The target is the sulfur relay protein TusC/DsrF from Tolumonas.

Target sequence: MNQIAFIFRQPPYGNACGREGLDALLATSAYSENLAAFFMDDGVYQLLSHQQPTGILAKDHSAMFRLCALYDIEHLYVSEKALIERNIDPTQLLMPVIVLTADAFYHMLSAYPVKLMF

Starting nanobody, numbered sequentially along the chain: QVQLVESGGGPVEAGGSLRLSCAASGRTESIYLLAWFRQAPGKEREFLSVLIEEDNFPSIADSVKGRFTMSRDPAKITVYLQMNGLKPEDTAVYYCAAVTSRETVSDNKASSYSDWGQGTQVTVSS

Modelled complex:
Amino acid sequence: MNQIAFIFRQPPYGNACGREGLDALLATSAYSENLAAFFMDDGVYQLLSHQQPTGILAKDHSAMFRLCALYDIEHLYVSEKALIERNIDPTQLLMPVIVLTADAFYHMLSAYPVKLMF
Amino acid sequence: QVQLVESGGGPVEAGGSLRLSCAASGRTESIYLLAWFRQAPGKEREFLSVLIEEDNFPSIADSVKGRFTMSRDPAKITVYLQMNGLKPEDTAVYYCAAVTSRETVSDNKASSYSDWGQGTQVTVSS
């Protein structure tokens, strides 16, 4: 059943929180299949291509999130509110996700008793 | 691939109640989202409610929150839409819909849903 939510709230640049969150998610998947990743606020930028003109030092961060499929991590939820506020079209996201309305996002997140922030 | 069959529609007086059913068959284990939509004459399909990943609380659209509730049979092959306090504005064809593919989807967009039932007519009279 639902056990651990990995919550991504910060962008991929400026700190290592997104990388640390992904590493923790992948490592934890060896012990549990009851995991989900939630992307809200600036965390939605973790799922975008980093080949934009502003990405002179861009890394292939999107390729690392695609490892979720190889590790059978299928519960990837994205806040619709965060996408709309940032003018991001869901088709820009580089991997399959379920985009949830604010109410659905909060309700789904509440079903995970353990929440880890990144 | 799943097959969805709605039932329970019909005429009802304003203020009354109806309970719609959606029976799912086929590869029901592949369902990631299972939702109710409705379509009034001349309008686009309107999202009403969804169950995500079968095991979660239903999310209900603001337009019907407090009057409509969605629930599931414990065997998880039938879902229900309980409709209370019905109004003439609720007159529409009600559809059950499912998402069965692992592509990027939005829970409230009809275009995300790959499998649809035939619909059941609800007619609310004054």

Every structure and binding effect described here is computed, not measured.

The first candidate is T104→W in the binder's CDR3. The starting design has no reliable docked position, so T104 has no known partner. This variant is predicted to bind more weakly than the start. It is no better placed, so contacts cannot explain the drop.

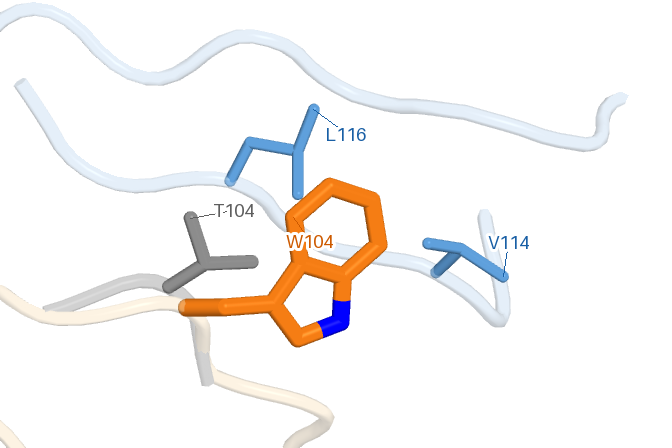
T104→W near target V114 and L116, superposed, with the old side chain gray, the new one orange and target residues blue. These views use one predicted model apiece and draw its polar contacts as dashes; the description keeps to bonds found in a majority of the models.

R102→N shortens and neutralizes another CDR3 residue with no established contacts. The binder is expected to bind less tightly, and how it would sit remains unresolved.

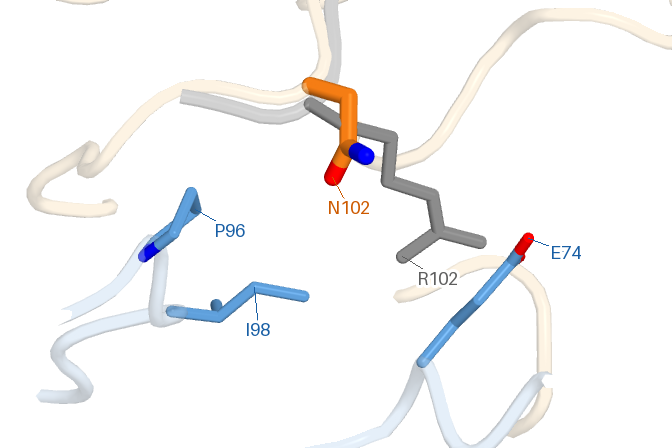
R102→N with target E74, P96 and I98.

The next candidate carries E53→P in CDR2 and E103→G in CDR3, neither glutamate having a known partner. It underperforms the start in predicted binding. Two negative charges go and the flexibility of both loops changes, but no dependable complex emerges to show what matters.

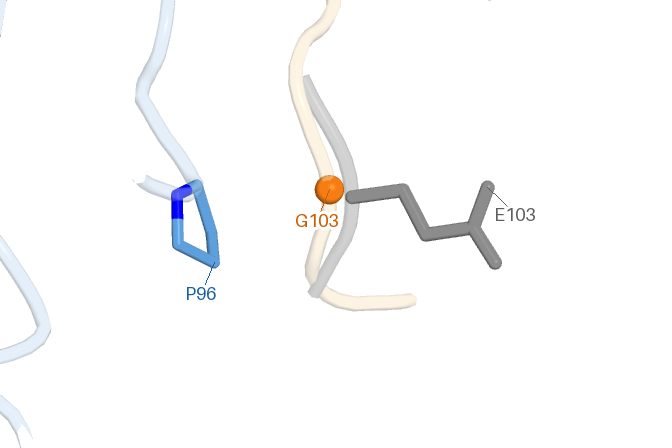
E103→G with target P96.

D55→N swaps a CDR2 carboxylate, also without assigned contacts, for an amide of similar size. The predicted outcome is an improvement, and this becomes the current lead. The binder now docks in a defined way, with N55 against target M108. A neutral group is probably easier to bury beside methionine than a charged one.

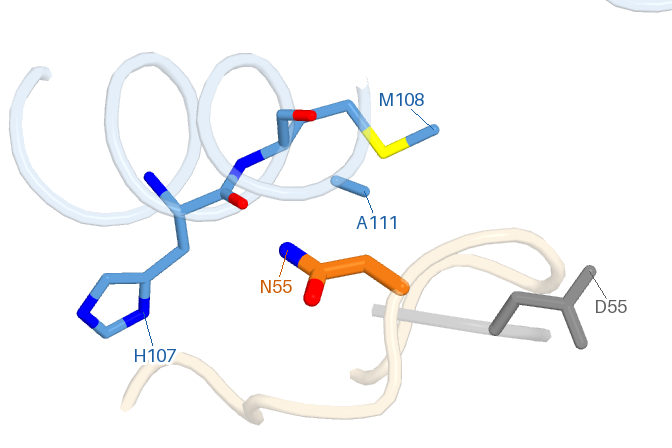
D55→N, superposed, with target H107, M108 and A111.

R102→N is tried on this new background, where the arginine rests against target E74 and forms a salt bridge with it. Predicted binding comes out far weaker than for the current lead. The defined docking is lost, plausibly because asparagine has neither the charge nor the reach to pair with E74.

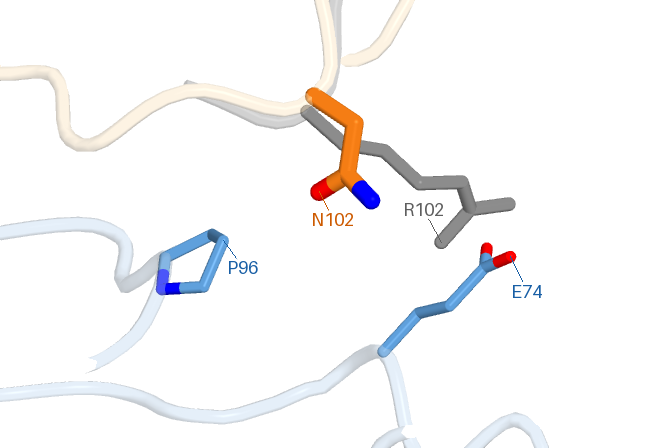
R102→N with target E74 and P96.

T104→I replaces a threonine that touches target P90 and V97 and hydrogen-bonds to the backbone of M95 and V97. This variant's modelled binding is much weaker than the current lead's, and its placement becomes uncertain. Isoleucine keeps the branched shape but lacks the hydroxyl, which suggests that those hydrogen bonds matter.

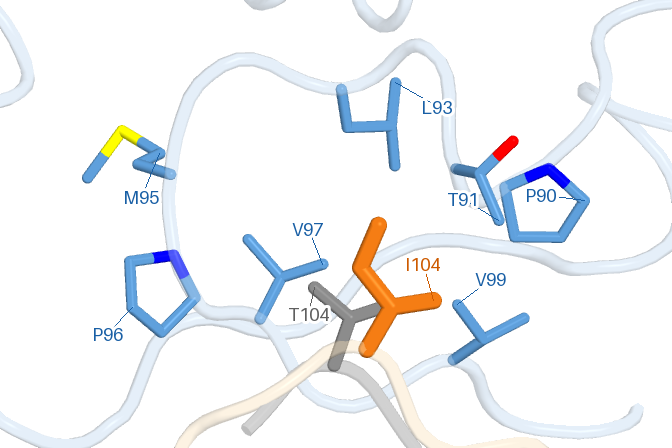
T104→I with target P90, M95 and V97.

D107→L alters a CDR3 residue that pairs backbone to backbone with target V99, leans on L100 and hydrogen-bonds to both the side chain and backbone of T101. The binder is expected to bind less tightly. Leucine contacts target I98 and L100, and binder R102 picks up P96, but the hydrogen bonds to V99 and T101 disappear. In CDR2, I52 leaves target L100, and P58 and S59 lose their bonds to H107 and D103. The new nonpolar contact apparently cannot make up for the disturbed pairing.

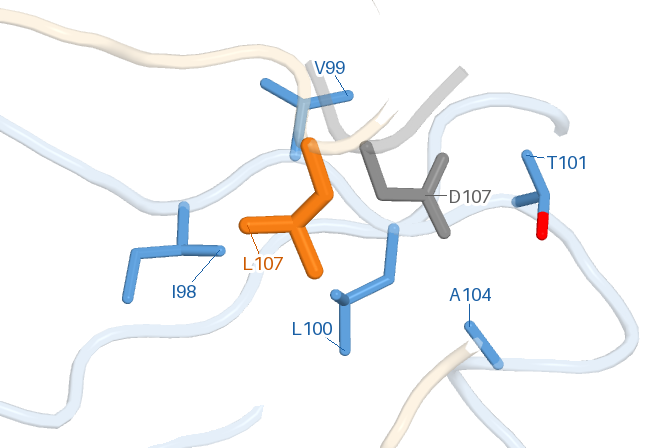
D107→L with target I98, V99, L100 and T101.

Next come F57→L in CDR2 and S106→D in CDR3, whose original residues only graze target H107 and V99, respectively. This candidate falls far short of the current lead in predicted binding and has no reliable placement. Losing the ring or putting a charge beside a nonpolar strand could each be responsible.

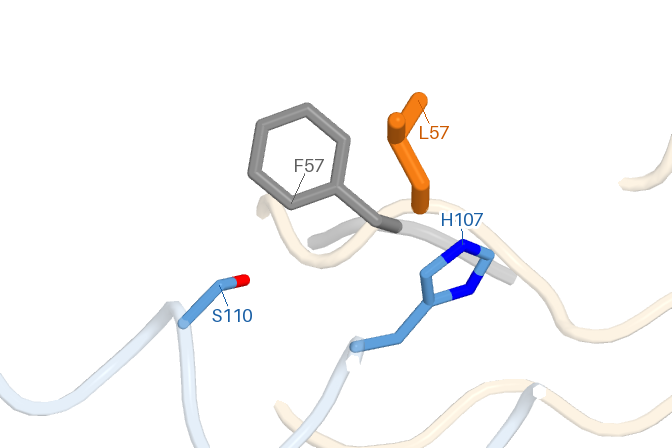
F57→L, superposed on the lead's pose, with target H107 and S110.

I52→P and N55→F change two CDR2 residues that touch target M108, with I52 also reaching L100. The predicted outcome is a steep decline, with no settled complex. Proline may distort the loop, or phenylalanine may be too bulky, but the pair cannot be separated.

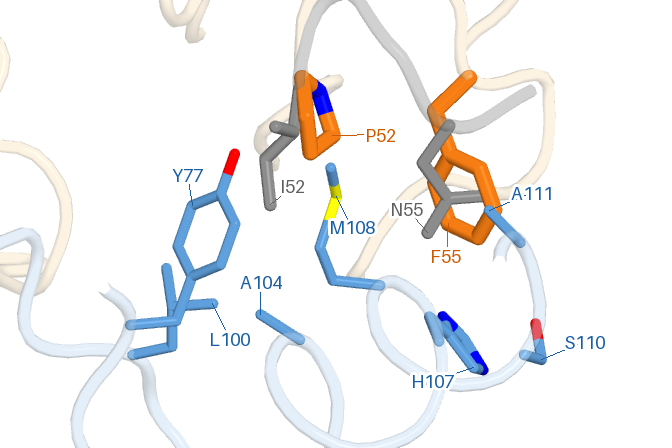
I52→P and N55→F, superposed on the lead's pose, with target Y77, L100 and M108.

I52→Y enlarges the same isoleucine, while S59→D replaces a serine that hydrogen-bonds to target D103 and touches A104. Computed binding comes out far weaker, and the docking is again uncertain. Aspartate would face a like charge at D103, and tyrosine might crowd L100 and M108. Either could be enough.

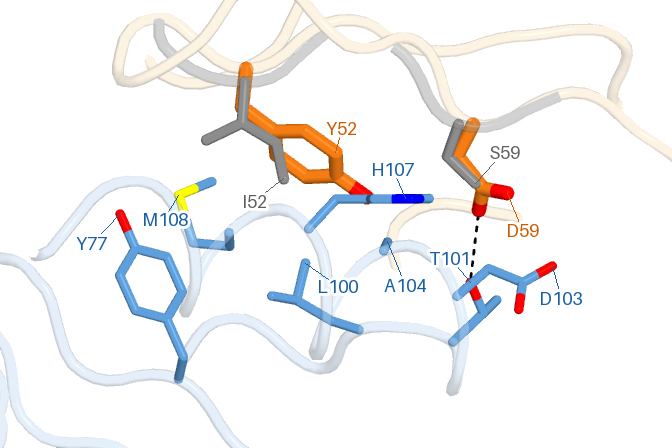
I52→Y and S59→D with target L100, D103, A104 and M108.

L33→Y changes a CDR1 leucine lying against target I98, and D107→K reverses the charge of the residue that engages V99, L100 and T101. This variant is predicted to bind far more weakly, with no trustworthy arrangement. Both side chains grow and may overfill the space along the target's strand, though neither is tested alone.

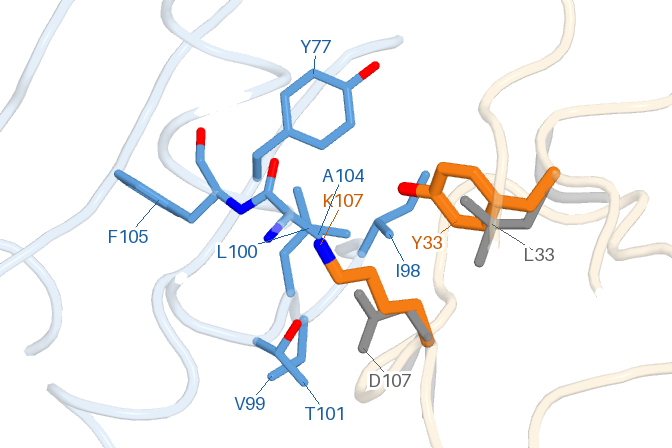
L33→Y and D107→K, superposed on the lead's pose, with target I98, V99, L100 and T101.

R102→K alters the salt-bridge partner of target E74, and S106→L enlarges the serine that brushes V99. The binder is expected to bind much less tightly, and it loses its defined position. Keeping a positive charge does not protect this candidate, but the leucine could be the cause, so lysine's own effect stays open.

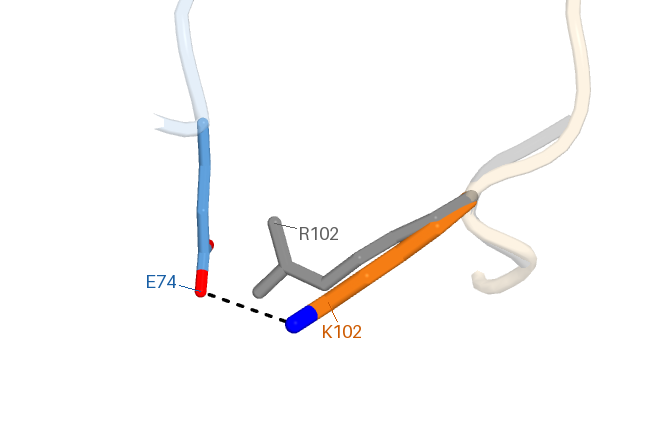
R102→K with target E74.

Another candidate carries S106→P alone, at that same light contact with target V99. It badly underperforms the current lead in predicted binding and cannot be placed reliably. Its neighbor D107 pairs with the target's backbone, so proline may disrupt the extended shape this stretch needs.

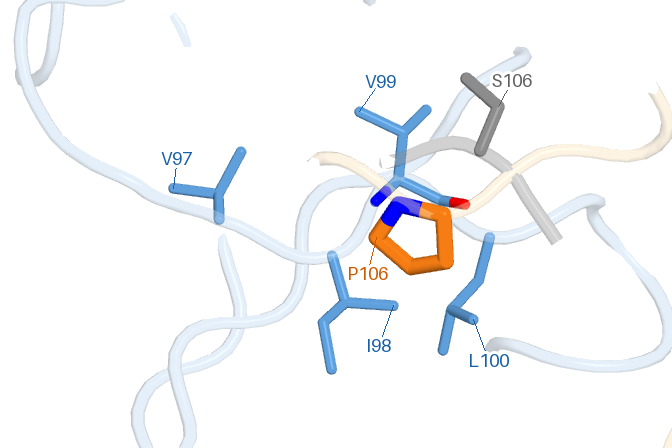
S106→P, superposed on the lead's pose, with target V97, I98, V99 and L100.

R102→Q puts a fairly long, neutral side chain in place of the arginine paired with target E74. The predicted outcome is a large decline, and the docking becomes unclear. Glutamine reaches farther than asparagine yet also does poorly, pointing to a need for arginine's charge, perhaps along with its shape.

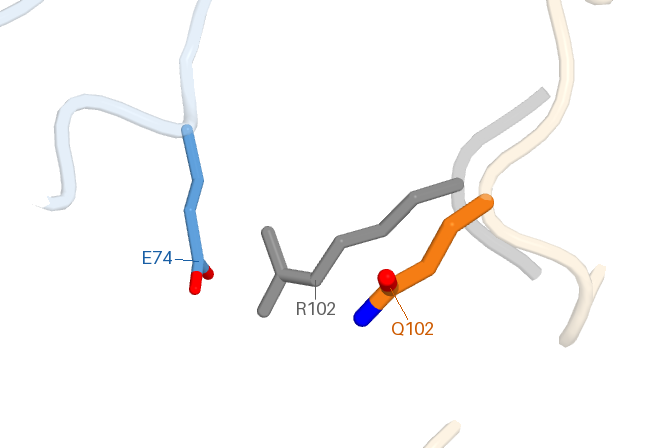
R102→Q with target E74.

T104→P replaces the threonine bonded to the backbone of target M95 and V97. Modelled binding comes out far weaker than for the current lead, without a stable placement. Like isoleucine, proline has no hydroxyl, and it also removes the backbone NH, so those hydrogen bonds are the likely casualty.

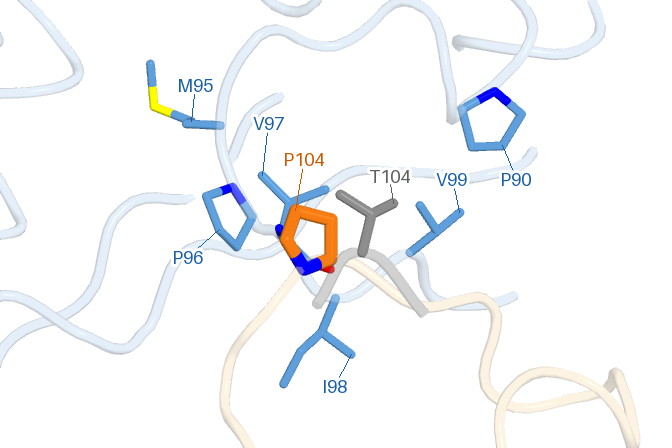
T104→P with target P90, M95, P96 and V97.

D107→I revisits the aspartate that pairs with target V99, touches L100 and bonds to T101. This variant's predicted binding is far stronger, making it the current lead. Isoleucine gives up the T101 hydrogen bonds but keeps the V99 backbone pairing and the L100 contact. Binder Y32 and I52 now meet target I98, and Y32 bonds to the backbone of E74, while the I52–L100, S59–D103 and T104–P90 binder–target contacts drop out.

Leucine is similarly nonpolar but loses the V99 pairing, so hydrophobicity alone is not the explanation. Isoleucine branches at its beta carbon and favors strand geometry, which probably preserves the pairing while removing a charge from a greasy surface.

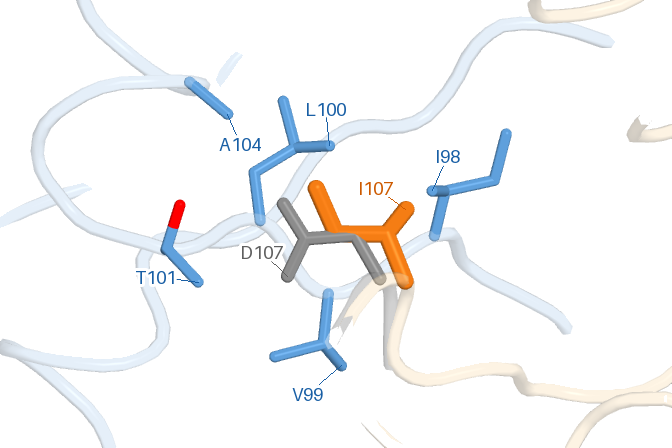
D107→I with target I98, V99, L100 and T101.

E54→S and P58→I are made on that lead, both in CDR2. E54 has no consistent partner, while the backbone of P58 hydrogen-bonds to target H107. The binder is expected to bind more tightly, and both mutations are carried forward.

The new residues make only glancing contact, S54 with target E74 and H75, and I58 with H107. Around them, binder N55 now lies against H75 and hydrogen-bonds to Y77, F57 gains A104, and E53 no longer sits near the like-charged E74. The Y32 bond to E74 and the I52 contact with M108 are lost. The benefit may come from the loop resettling with less repulsion, though neither mutation can be credited alone.

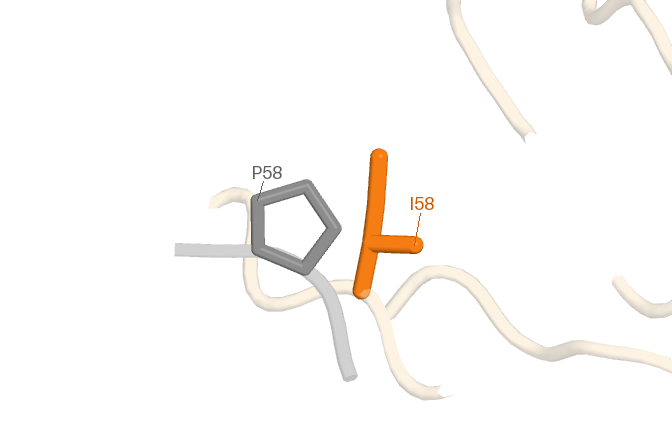
P58→I, with no target residue close enough to be drawn.

F57→Y adds a hydroxyl to the ring now lying against target A104, H107 and M108. It comes with T104→E, at the threonine that touches P90 and V97 in this lead and bonds to the M95 and V97 backbone. This candidate falls far below the current lead in predicted binding. Y57 still touches H107 and M108 and adds hydrogen bonds to H107 and the A104 backbone, and S54 gains one to H75. E104, however, keeps only P90. The lost threonine bonds are the likelier cause, consistent with the isoleucine and proline results, although tyrosine may contribute.

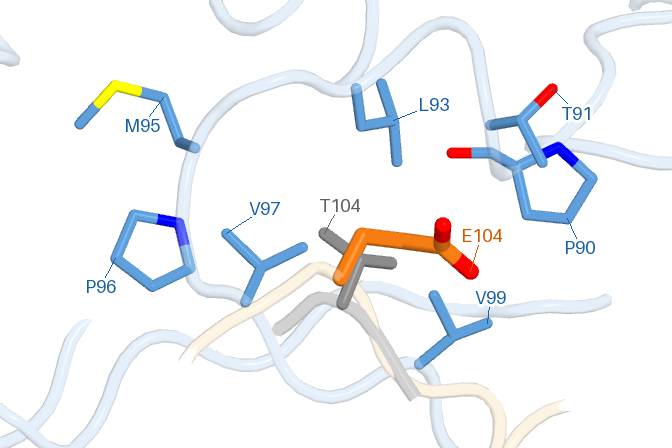
T104→E with target P90, M95 and V97.

The best design overall carries E54→S, D55→N, P58→I and D107→I. It is predicted to bind far better than the start, with a confidently modelled interface.

Final sequence: QVQLVESGGGPVEAGGSLRLSCAASGRTESIYLLAWFRQAPGKEREFLSVLIESNNFISIADSVKGRFTMSRDPAKITVYLQMNGLKPEDTAVYYCAAVTSRETVSINKASSYSDWGQGTQVTVSS

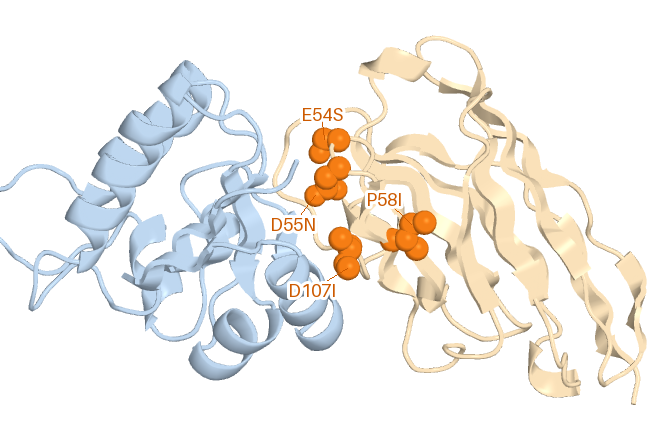
The final complex, with the target pale blue, the binder pale orange and the mutated side chains as orange spheres.

The predictions favor a binder that pairs CDR3 with the target's V97–T101 stretch. Binder V105 and I107 supply the backbone hydrogen bonds, and a beta-branched, nonpolar side chain suits position 107. Threonine at 104 anchors the M95 and V97 backbone, arginine at 102 pairs with target E74, and N108 bonds to E80. Binder Y32, I52 and V105 cover target I98. In CDR2, the models favor a neutral amide at 55 beside target H75 and Y77, and retain a phenyl ring at 57 against the helix bearing A104, H107 and M108.

They disfavor neutralizing R102, replacing T104, and placing proline at 106 or leucine at 107. Bulkier residues at 33, 52 and 55 and an acid at 59 also look risky, though that evidence comes only from paired mutations. Binder D62 remains close to target D103, a possible repulsion that no candidate tests.